The target is an archaeal DUF488 family protein.

Target sequence: MGIIVWRIYEKPIPEGYRILVDGLWPRGIEKGNIDYWAKEFAPSAELRKWFSHDPDKWDIFIRMYREELEKKPNLKDFIEILRERLGNGEIIFLYASRERFFNNAVALKKIIEEIMLSH

Starting binder sequence: MSEAEERKQKLYLALNELMFLASNYSYSREAYRFFQNIFDRVDRNEASTAEEWLRRLDRVFEEEIKEANPEAYERYKNAIEQAKRALRELEAQ

In silico complex, binder last:
Amino acid sequence: MGIIVWRIYEKPIPEGYRILVDGLWPRGIEKGNIDYWAKEFAPSAELRKWFSHDPDKWDIFIRMYREELEKKPNLKDFIEILRERLGNGEIIFLYASRERFFNNAVALKKIIEEIMLSH
Amino acid sequence: MSEAEERKQKLYLALNELMFLASNYSYSREAYRFFQNIFDRVDRNEASTAEEWLRRLDRVFEEEIKEANPEAYERYKNAIEQAKRALRELEAQ
């Protein structure tokens, strides 16, 4: 699967369709650096604050995040965009956190790839 | 993009692949510790020490991934070799 998770402050960003997957716009980033801001598909502020990048909460975070995503009426539209872009190149899921492992972008990639395999 | 930035990008692409594979096939806490040390050493321009941590990660996780899926193992071996190559290029600069 051609989804790359990448920290937005780690320059240079790999070539591809750049999707910001955070719920907040990262400081110091111009809009021209982002192709699509998937703000509505970020974890809720409540879930993000509860998780706080805690490794012991990782499996629960992914499960709860998937539940939030599955309640979004436009999730199908998002998946369609991703399938279309993957036909033409790489997708870059951009995030701002210094936590490279236990973050929402990694979780989103896992969830999306599971959904795409089941459909 | 500078040559140093290009070398770090190659490294981070390989490390991101390894982290994703670890999240699917291995318990994440031990893998997390290895990656934290690798990134810490890269940030300090200590590429040879970062490579030692990468070799330790390989010794711990290679067999788990090999057992889980031959395709995942192929991706894993490729990412390990690309990370090693990128670290050696960083050290040589």
């Amino acid at each position: 699967m051609g989804i790359i998770v990448w920290r937005i402050y780690e320059k240079p960003i790999p070539e591809g369709y750049r999707i910001l997957v955070d719920g907040l716009w990262p400081r110091g980033i111009e809009k021209g650096n982002i192709d699509y801001w998937a703000k509505e598909f970020a974890p809720s502020a409540e879930l993000r604050k509860w998780f706080s990048h805690d490794p012991d909460k990782w499996d629960i975070f992914i499960r709860m995040y998937r539940e939030e995503l599955e309640k979004k009426p436009n999730l199908k539209d998002f998946i369609e965009i991703l399938r279309e872009r993957l036909g033409n190149g790489e997708i870059i899921f951009l995030y701002a956190s210094r936590e490279r492992f236990f973050n929402n972008a990694v979780a989103l990639k896992k969830i999306i790839e599971e959904i795409m395999l089941s459909h | 993009m500078s040559e140093a930035e290009e070398r770090k990008q190659k490294l981070y692409l390989a490390l991101n692949e390894l982290m994703f594979l670890a999240s699917n096939y291995s318990y994440s806490r031990e893998a997390y510790r290895f990656f934290q040390n690798i990134f810490d050493r890269v940030d300090r321009n200590e590429a040879s020490t970062a490579e030692e941590w990468l070799r330790r990660l390989d010794r711990v996780f290679e067999e788990e991934i090999k057992e889980a899926n031959p395709e995942a193992y192929e991706r894993y071996k490729n990412a390990i070799e690309q990370a090693k190559r990128a670290l050696r290029e960083l050290e040589a600069q």

All structures and binding effects described here are predicted by computation; none has been measured in a laboratory.

The first mutant combines Met1Arg, Tyr12Asp, Met19Arg and Phe39His, and is predicted to bind much more weakly than the starting design. It cannot be placed reliably on the target. The original side chains rest against target Pro12 (Met1), Trp6 and Glu10 (Tyr12), Arg100 and Phe101 (Met19), and Arg100 (Phe39). Asp12 near target Glu10 and Arg19 near target Arg100 could both cause charge repulsion, although neither is tested alone.

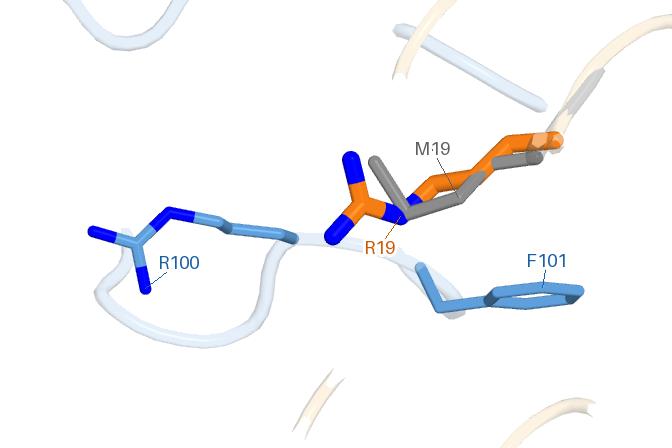
Met19Arg, laid onto the earlier design's pose beside target Arg100 and Phe101, with the old side chain gray, the new one orange and target residues blue. Throughout, dashed lines are the polar contacts of just the one model drawn; the description keeps to bonds found in a majority of the models.

With Glu5Pro, Tyr12Phe, Ala31Ser and Phe35Leu, predicted binding is essentially unchanged, and the starting design is retained. Binder Phe12 still meets target Trp6 and Glu10, which suggests that the tyrosine hydroxyl is dispensable, and Leu35 preserves the nonpolar contact with target Phe101. Binder Pro5 only grazes target Pro12, while Ser31 loses touch with target Phe101.

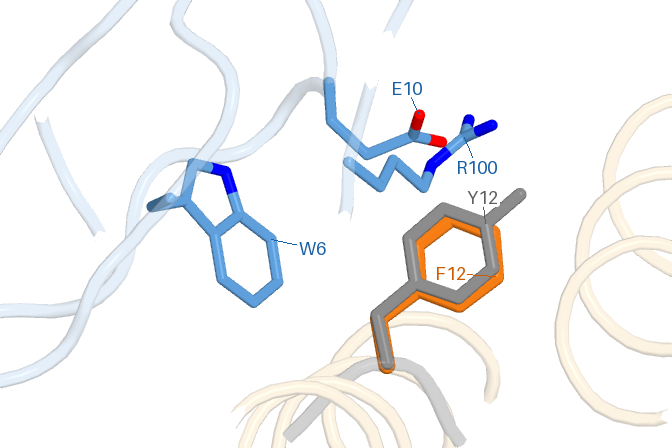
Tyr12Phe with target Trp6, Glu10 and Arg100.

A mutant carrying Asn16Trp, Met19Leu, Ser23Ile and Phe35Tyr is predicted to bind more weakly than the starting design. On the first helix, Trp16 spreads across target Val5, Trp6, Tyr95, Arg100 and Val106, but gives up the hydrogen bond from Asn16 to the Val5 backbone. Leu19 keeps only target Phe101, Ile23 adds target Trp58, and Tyr35 loses Phe101. The added nonpolar surface apparently does not compensate for what is lost.

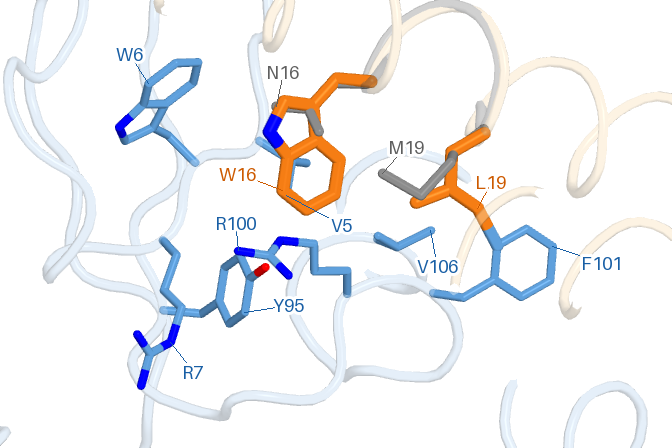
Asn16Trp and Met19Leu with target Val5, Trp6, Tyr95, Arg100, Phe101 and Val106.

The single replacement Leu13Val gives a mutant that is predicted to bind more tightly, and it becomes the best design so far. In the first helix, Leu13 lies against target Ile4, Trp6 and Pro14, whereas the shorter valine only brushes the latter two. Salt bridges appear elsewhere, from binder Glu17 to target Lys109 and from binder Arg75 to target Glu113. The smaller side chain may let the helix settle into a position that favors these pairs.

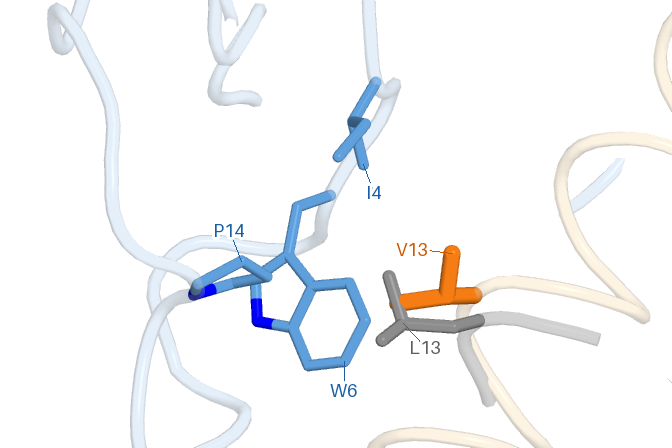
Leu13Val with target Ile4, Trp6 and Pro14.

Adding Phe20Tyr, Asn24Ser and Phe35Arg gives much weaker predicted binding, with no dependable bound arrangement. In the best design so far, Phe20 lies along the target helix bearing Lys109, Lys110 and Glu113, Asn24 hydrogen-bonds to target Lys110, and Phe35 meets target Phe101. Burying a hydroxyl, shortening a hydrogen-bonding side chain and charging a nonpolar contact are all plausible costs.

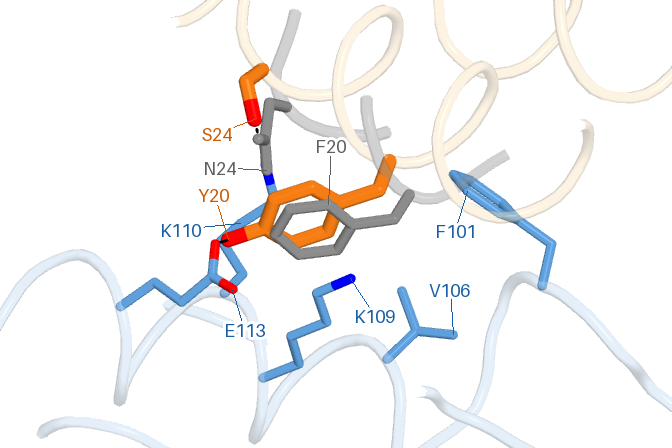
Phe20Tyr and Asn24Ser with target Phe101, Val106, Lys109, Lys110 and Glu113.

The Ala22Phe, Ser23Ala and Tyr32Phe mutant is predicted to bind about as tightly as the best design so far, and is not adopted. Phe32, on the second helix, stays against target Phe101 and Phe102 without the hydrogen bond from Tyr32 to target Glu99, so the ring seems to matter more than the hydroxyl. Ala23 hydrogen-bonds to target Trp58 through its backbone. Phe22 loses the alanine's contact with target Phe101, and binder Asn24 loses its bond to target Lys110.

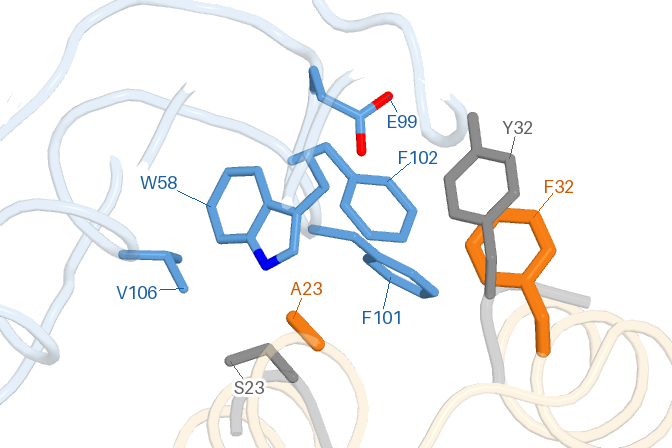
Tyr32Phe and Ser23Ala with target Trp58, Glu99, Phe101, Phe102 and Val106.

Together, Gln9Arg, Asn16Leu, Ala22Val and Asp43Gln are predicted to weaken binding greatly, leaving the binder's position uncertain. Gln9 and Asn16 ordinarily hydrogen-bond to the target backbone at Pro12 and Val5, respectively. Leucine cannot make such a bond, and arginine may be too long to reproduce the glutamine's geometry. Changes to Ala22, against target Phe101, and Asp43, at the edge of target Arg100, may also contribute.

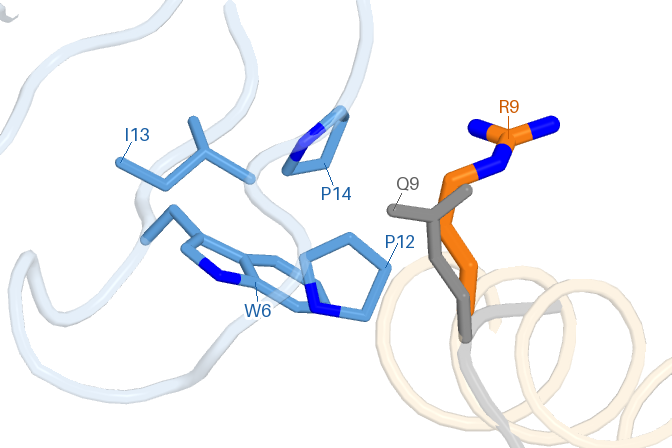
Gln9Arg with target Trp6, Pro12, Ile13 and Pro14.

The mutant with Glu17Ala, Met19Glu, Ser23Gly and Tyr32Arg is predicted to bind far more weakly and has no trustworthy modelled complex. Ala17 cannot form the salt bridge to target Lys109. Binder Met19, Ser23 and Tyr32 all border target Phe101, so the other replacements would put two charges near an aromatic ring and a flexible glycine into the helix beside it.

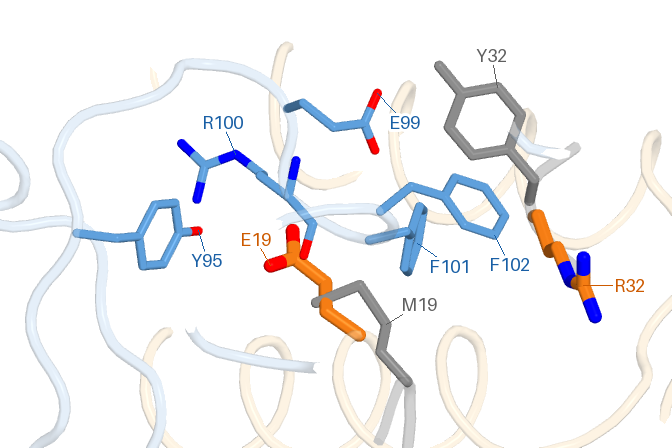
Tyr32Arg and Met19Glu with target Tyr95, Glu99, Arg100, Phe101 and Phe102.

Combining Gln9Glu, Asn24Met and Phe35Met yields a mutant predicted to bind much more weakly. Glu9 retains contact with target Pro14 but loses Trp6 and the Pro12 backbone bond, consistent with a carboxylate being unable to donate a hydrogen bond. Binder Asn16 also loses its bond to target Val5. Met24 touches target Lys110 without hydrogen bonding, while Met35 still reaches target Phe101.

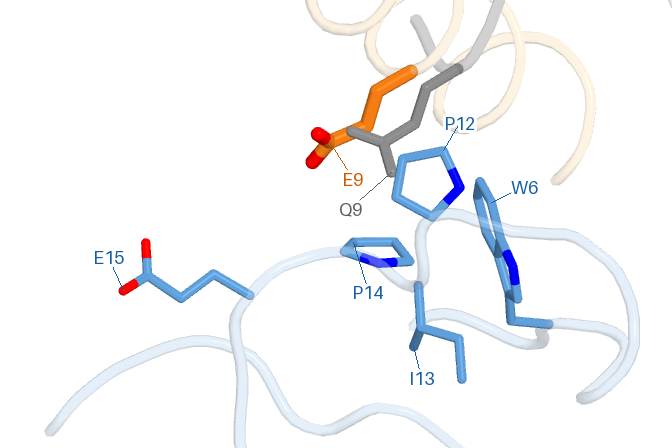
Gln9Glu with target Trp6, Pro12, Ile13, Pro14 and Glu15.

For Gln9Leu, Ser26Lys, Ala31Phe and Phe39Leu, the prediction is far weaker binding, and no reliable placement emerges. Leu9 lacks the amide that bonds to the target Pro12 backbone, and Leu39 removes the ring lying against target Arg100. Binder Ser26 and Ala31 have no persistent target contact in the best design so far, although larger residues there could crowd their surroundings.

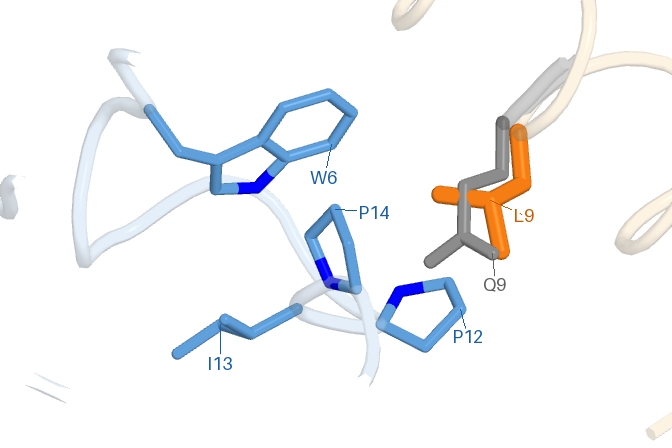
Gln9Leu with target Trp6, Pro12, Ile13 and Pro14.

On its own, Asn24Leu is predicted to make the binder bind more weakly. Leucine, near the end of the first helix, still lies against target Lys110 but cannot hydrogen-bond to it. This suggests that a polar amide suits the site better than a hydrocarbon of similar size. That particular bond may not be the whole explanation, since the mutant containing Tyr32Phe loses it without a net penalty.

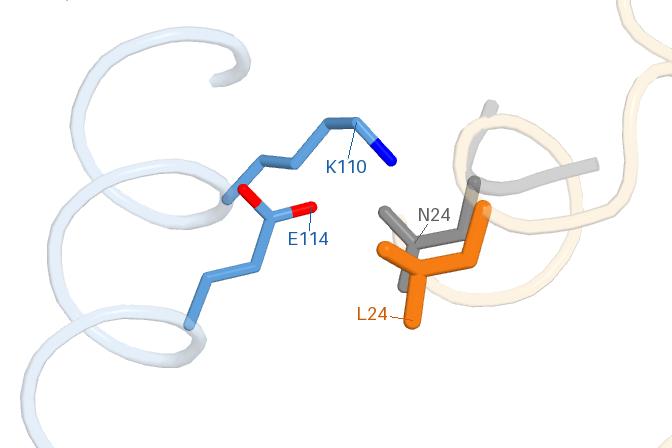
Asn24Leu with target Lys110 and Glu114.

A mutant with Asn16Gln, Ser23Gly, Arg29Tyr and Phe39Leu is predicted to bind much more weakly. Gln16 preserves the bond to the target Val5 backbone, so that bond alone is evidently insufficient. Tyr29 exchanges a salt bridge with target Asp56 for contact with Pro55. Gly23 loses target Phe101 and scarcely reaches Trp58, while Leu39 only skims target Arg100 and Phe101. The losses are too dispersed to assign to one replacement.

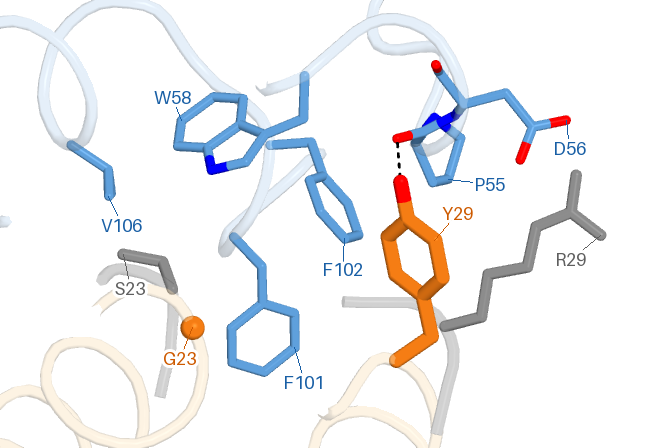
Arg29Tyr and Ser23Gly with target Pro55, Asp56, Trp58, Phe101, Phe102 and Val106.

Introducing Asn16Ala, Met19Phe and Ala31Leu results in weaker predicted binding. Ala16 loses the backbone hydrogen bond and hardly reaches target Val5. Phe19 leaves target Arg100 and covers Phe101, Phe102 and Val106, while binder position 31 stays clear of the target. As with Asn16Trp, broader nonpolar contact does not appear to offset the loss of the asparagine.

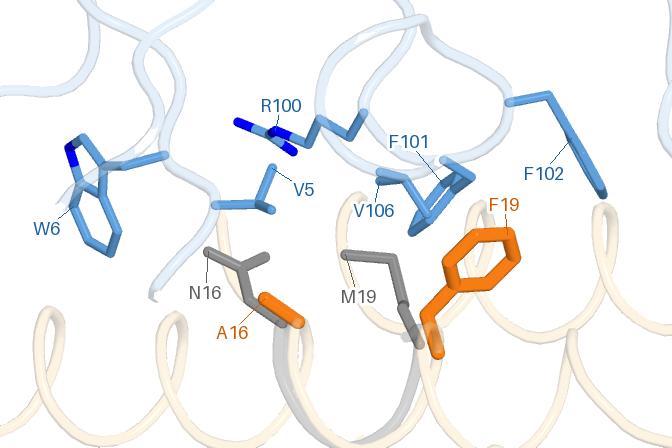
Met19Phe and Asn16Ala with target Val5, Trp6, Arg100, Phe101, Phe102 and Val106.

The mutant containing Tyr12Lys, Ser26Gly, Tyr27Met and Ile80Met is predicted to bind more tightly, and all four replacements are carried forward. Lys12 keeps the tyrosine's contact with target Trp6 and adds a salt bridge to target Glu10, a pairing that suits lysine's hydrocarbon stem and charged tip. It is the likeliest contributor, because the others make no lasting target contact. Indirect effects remain possible, as binder Ser23 gains a bond to the target Phe101 backbone.

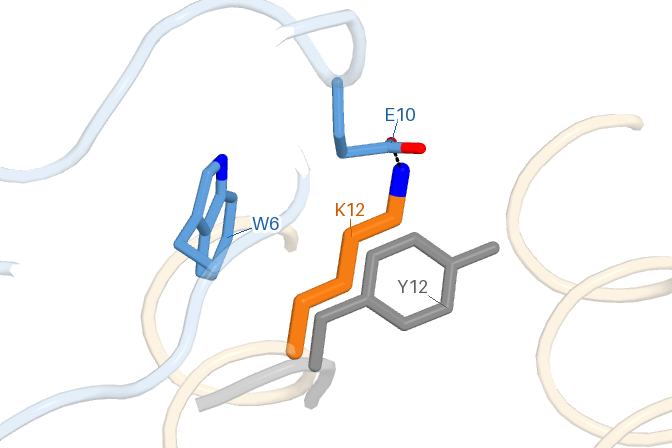
Tyr12Lys with target Trp6 and Glu10.

Against this new best design so far, Glu17Asp, Phe20Trp, Phe35Tyr and Glu71Gln are predicted to weaken binding sharply. The bound arrangement is unresolved. Asp17 may be too short to reach target Lys109, and Trp20 too bulky for the site formed by target Val106, Lys109, Lys110 and Glu113. Tyr35 adds a hydroxyl beside target Phe101, whereas Gln71 alters only a marginal contact with target Leu117.

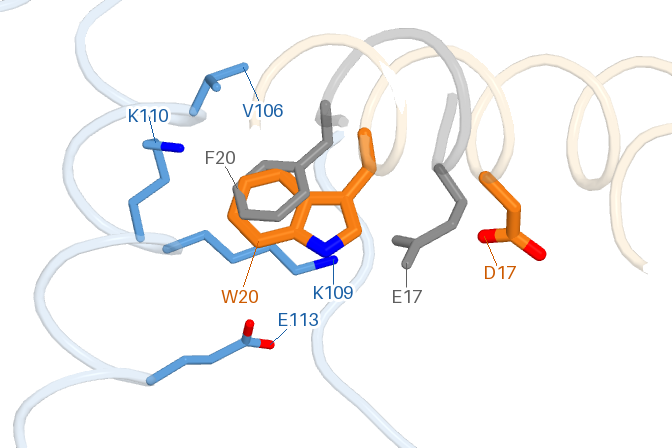
Phe20Trp and Glu17Asp with target Val106, Lys109, Lys110 and Glu113.

Reversing one replacement with Lys12Tyr, alongside Asn16Leu and Glu17Asp, gives a mutant predicted to bind far more weakly. Tyr12 and Leu16 both touch target Trp6, but the salt bridge to target Glu10 and the hydrogen bond to target Val5 are gone. Asp17 no longer engages target Lys109. The combined loss of these polar links along the first helix probably explains the decline.

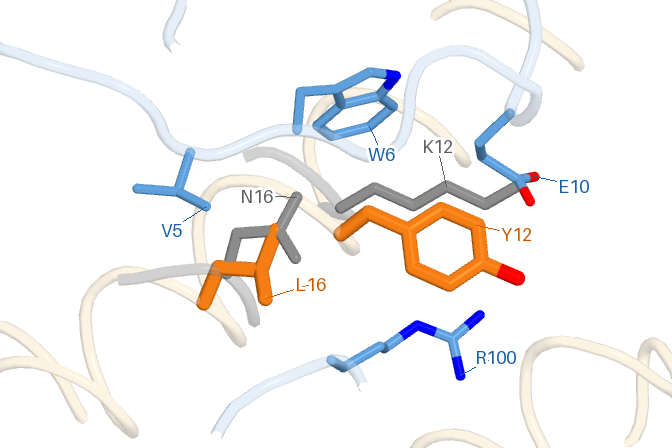
Lys12Tyr and Asn16Leu with target Val5, Trp6, Glu10 and Arg100.

With Met19Ser, Ser23Asn and Glu46Lys, the mutant is predicted to bind more tightly and becomes the best design so far. Ser19 keeps target Phe101 but releases Arg100. Asn23 gives up the serine's hydrogen bonds to target Trp58 and Phe101, and Lys46 lies in a loop without target contact. Meanwhile, binder Asn24 bonds to target Trp58, Gln36 reaches target Phe101, and Gln9 regains target Trp6. A smaller residue 19 may permit this adjustment, but no replacement is isolated.

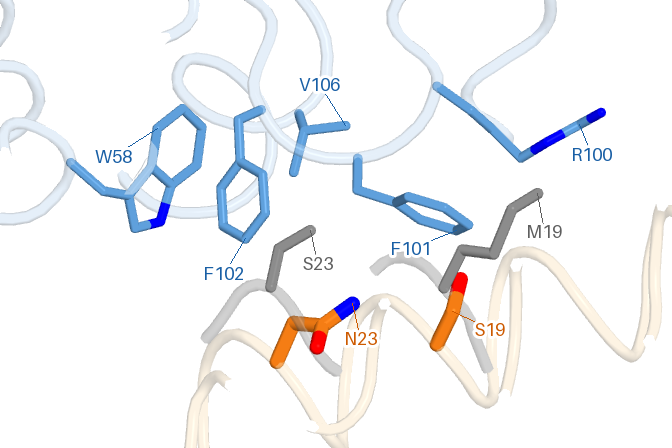
Ser23Asn and Met19Ser with target Trp58, Arg100, Phe101, Phe102 and Val106.

The single Lys84Arg mutant is predicted to bind more weakly. Neither side chain, on the fourth helix, has a consistent target contact. Binder Asn24 switches its hydrogen bond from target Trp58 to Lys110, and Asn23 gains one to the target Phe101 backbone. These shifts do not clearly explain the result.

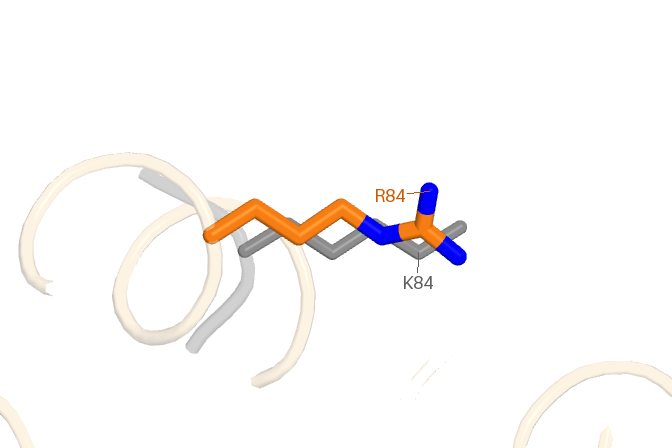
Lys84Arg, with no target residue close enough to be drawn.

A mutant combining Glu17Lys, Asn24Glu and Phe35Ile is predicted to bind more weakly. Lys17 loses the salt bridge to target Lys109, as expected when the charge is reversed. Glu24 loses target Trp58 and only grazes Lys110, although binder Asn23 takes over the Trp58 hydrogen bond. Ile35 still contacts target Phe101, pointing to the other two replacements as the likelier causes.

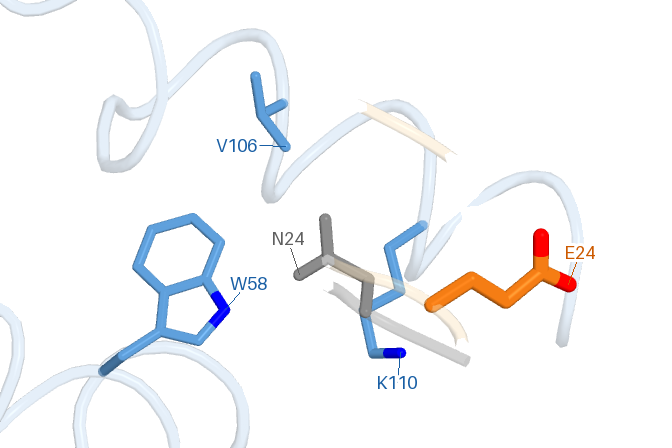
Asn24Glu with target Trp58, Val106 and Lys110.

The best design overall carries Tyr12Lys, Leu13Val, Met19Ser, Ser23Asn, Ser26Gly, Tyr27Met, Glu46Lys and Ile80Met. It is predicted to bind much more tightly than the starting design, and its interface is modelled with confidence.

Final binder sequence: MSEAEERKQKLKVALNELSFLANNYGMSREAYRFFQNIFDRVDRNKASTAEEWLRRLDRVFEEEIKEANPEAYERYKNAMEQAKRALRELEAQ

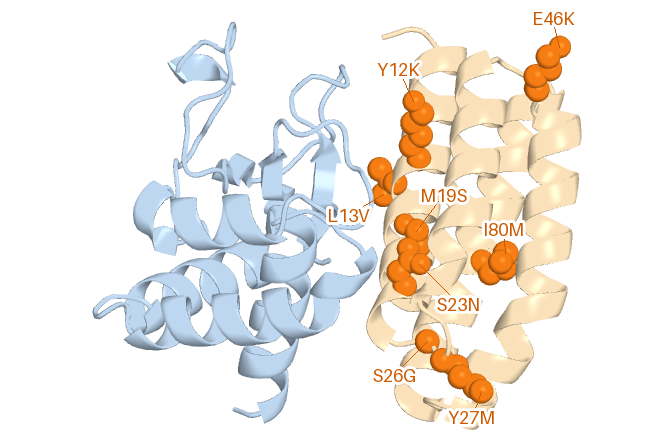
The whole final complex, with the target pale blue, the binder pale orange and side chains that differ from the start as orange spheres.

The predictions favor a first helix with well-placed polar groups. Binder Gln9 and Asn16 bond to the target backbone at Pro12 and Val5, Lys12 and Glu17 pair with target Glu10 and Lys109, and Asn24 bonds to target Trp58. Between them, a compact Val13 meets target Ile4, Trp6 and Pro14, and Phe20 lies against target Val106, Lys109, Lys110 and Glu113. A small Ser19 is accommodated beside target Phe101.

On the second helix, the predictions favor aromatic or nonpolar side chains at binder positions 32, 35 and 39 around target Phe101, with Phe32 and Leu35 apparently tolerated. Positive charges at binder Arg29 and Arg75 complement target Asp59 and Glu113. The changes to avoid are loss of the amides at binder positions 9, 16 and 24, shortening or charge reversal at 17, enlargement at 20, and new charges beside target Phe101. Most of these preferences are inferred from combined replacements; only Leu13Val, Asn24Leu and Lys84Arg are assessed alone.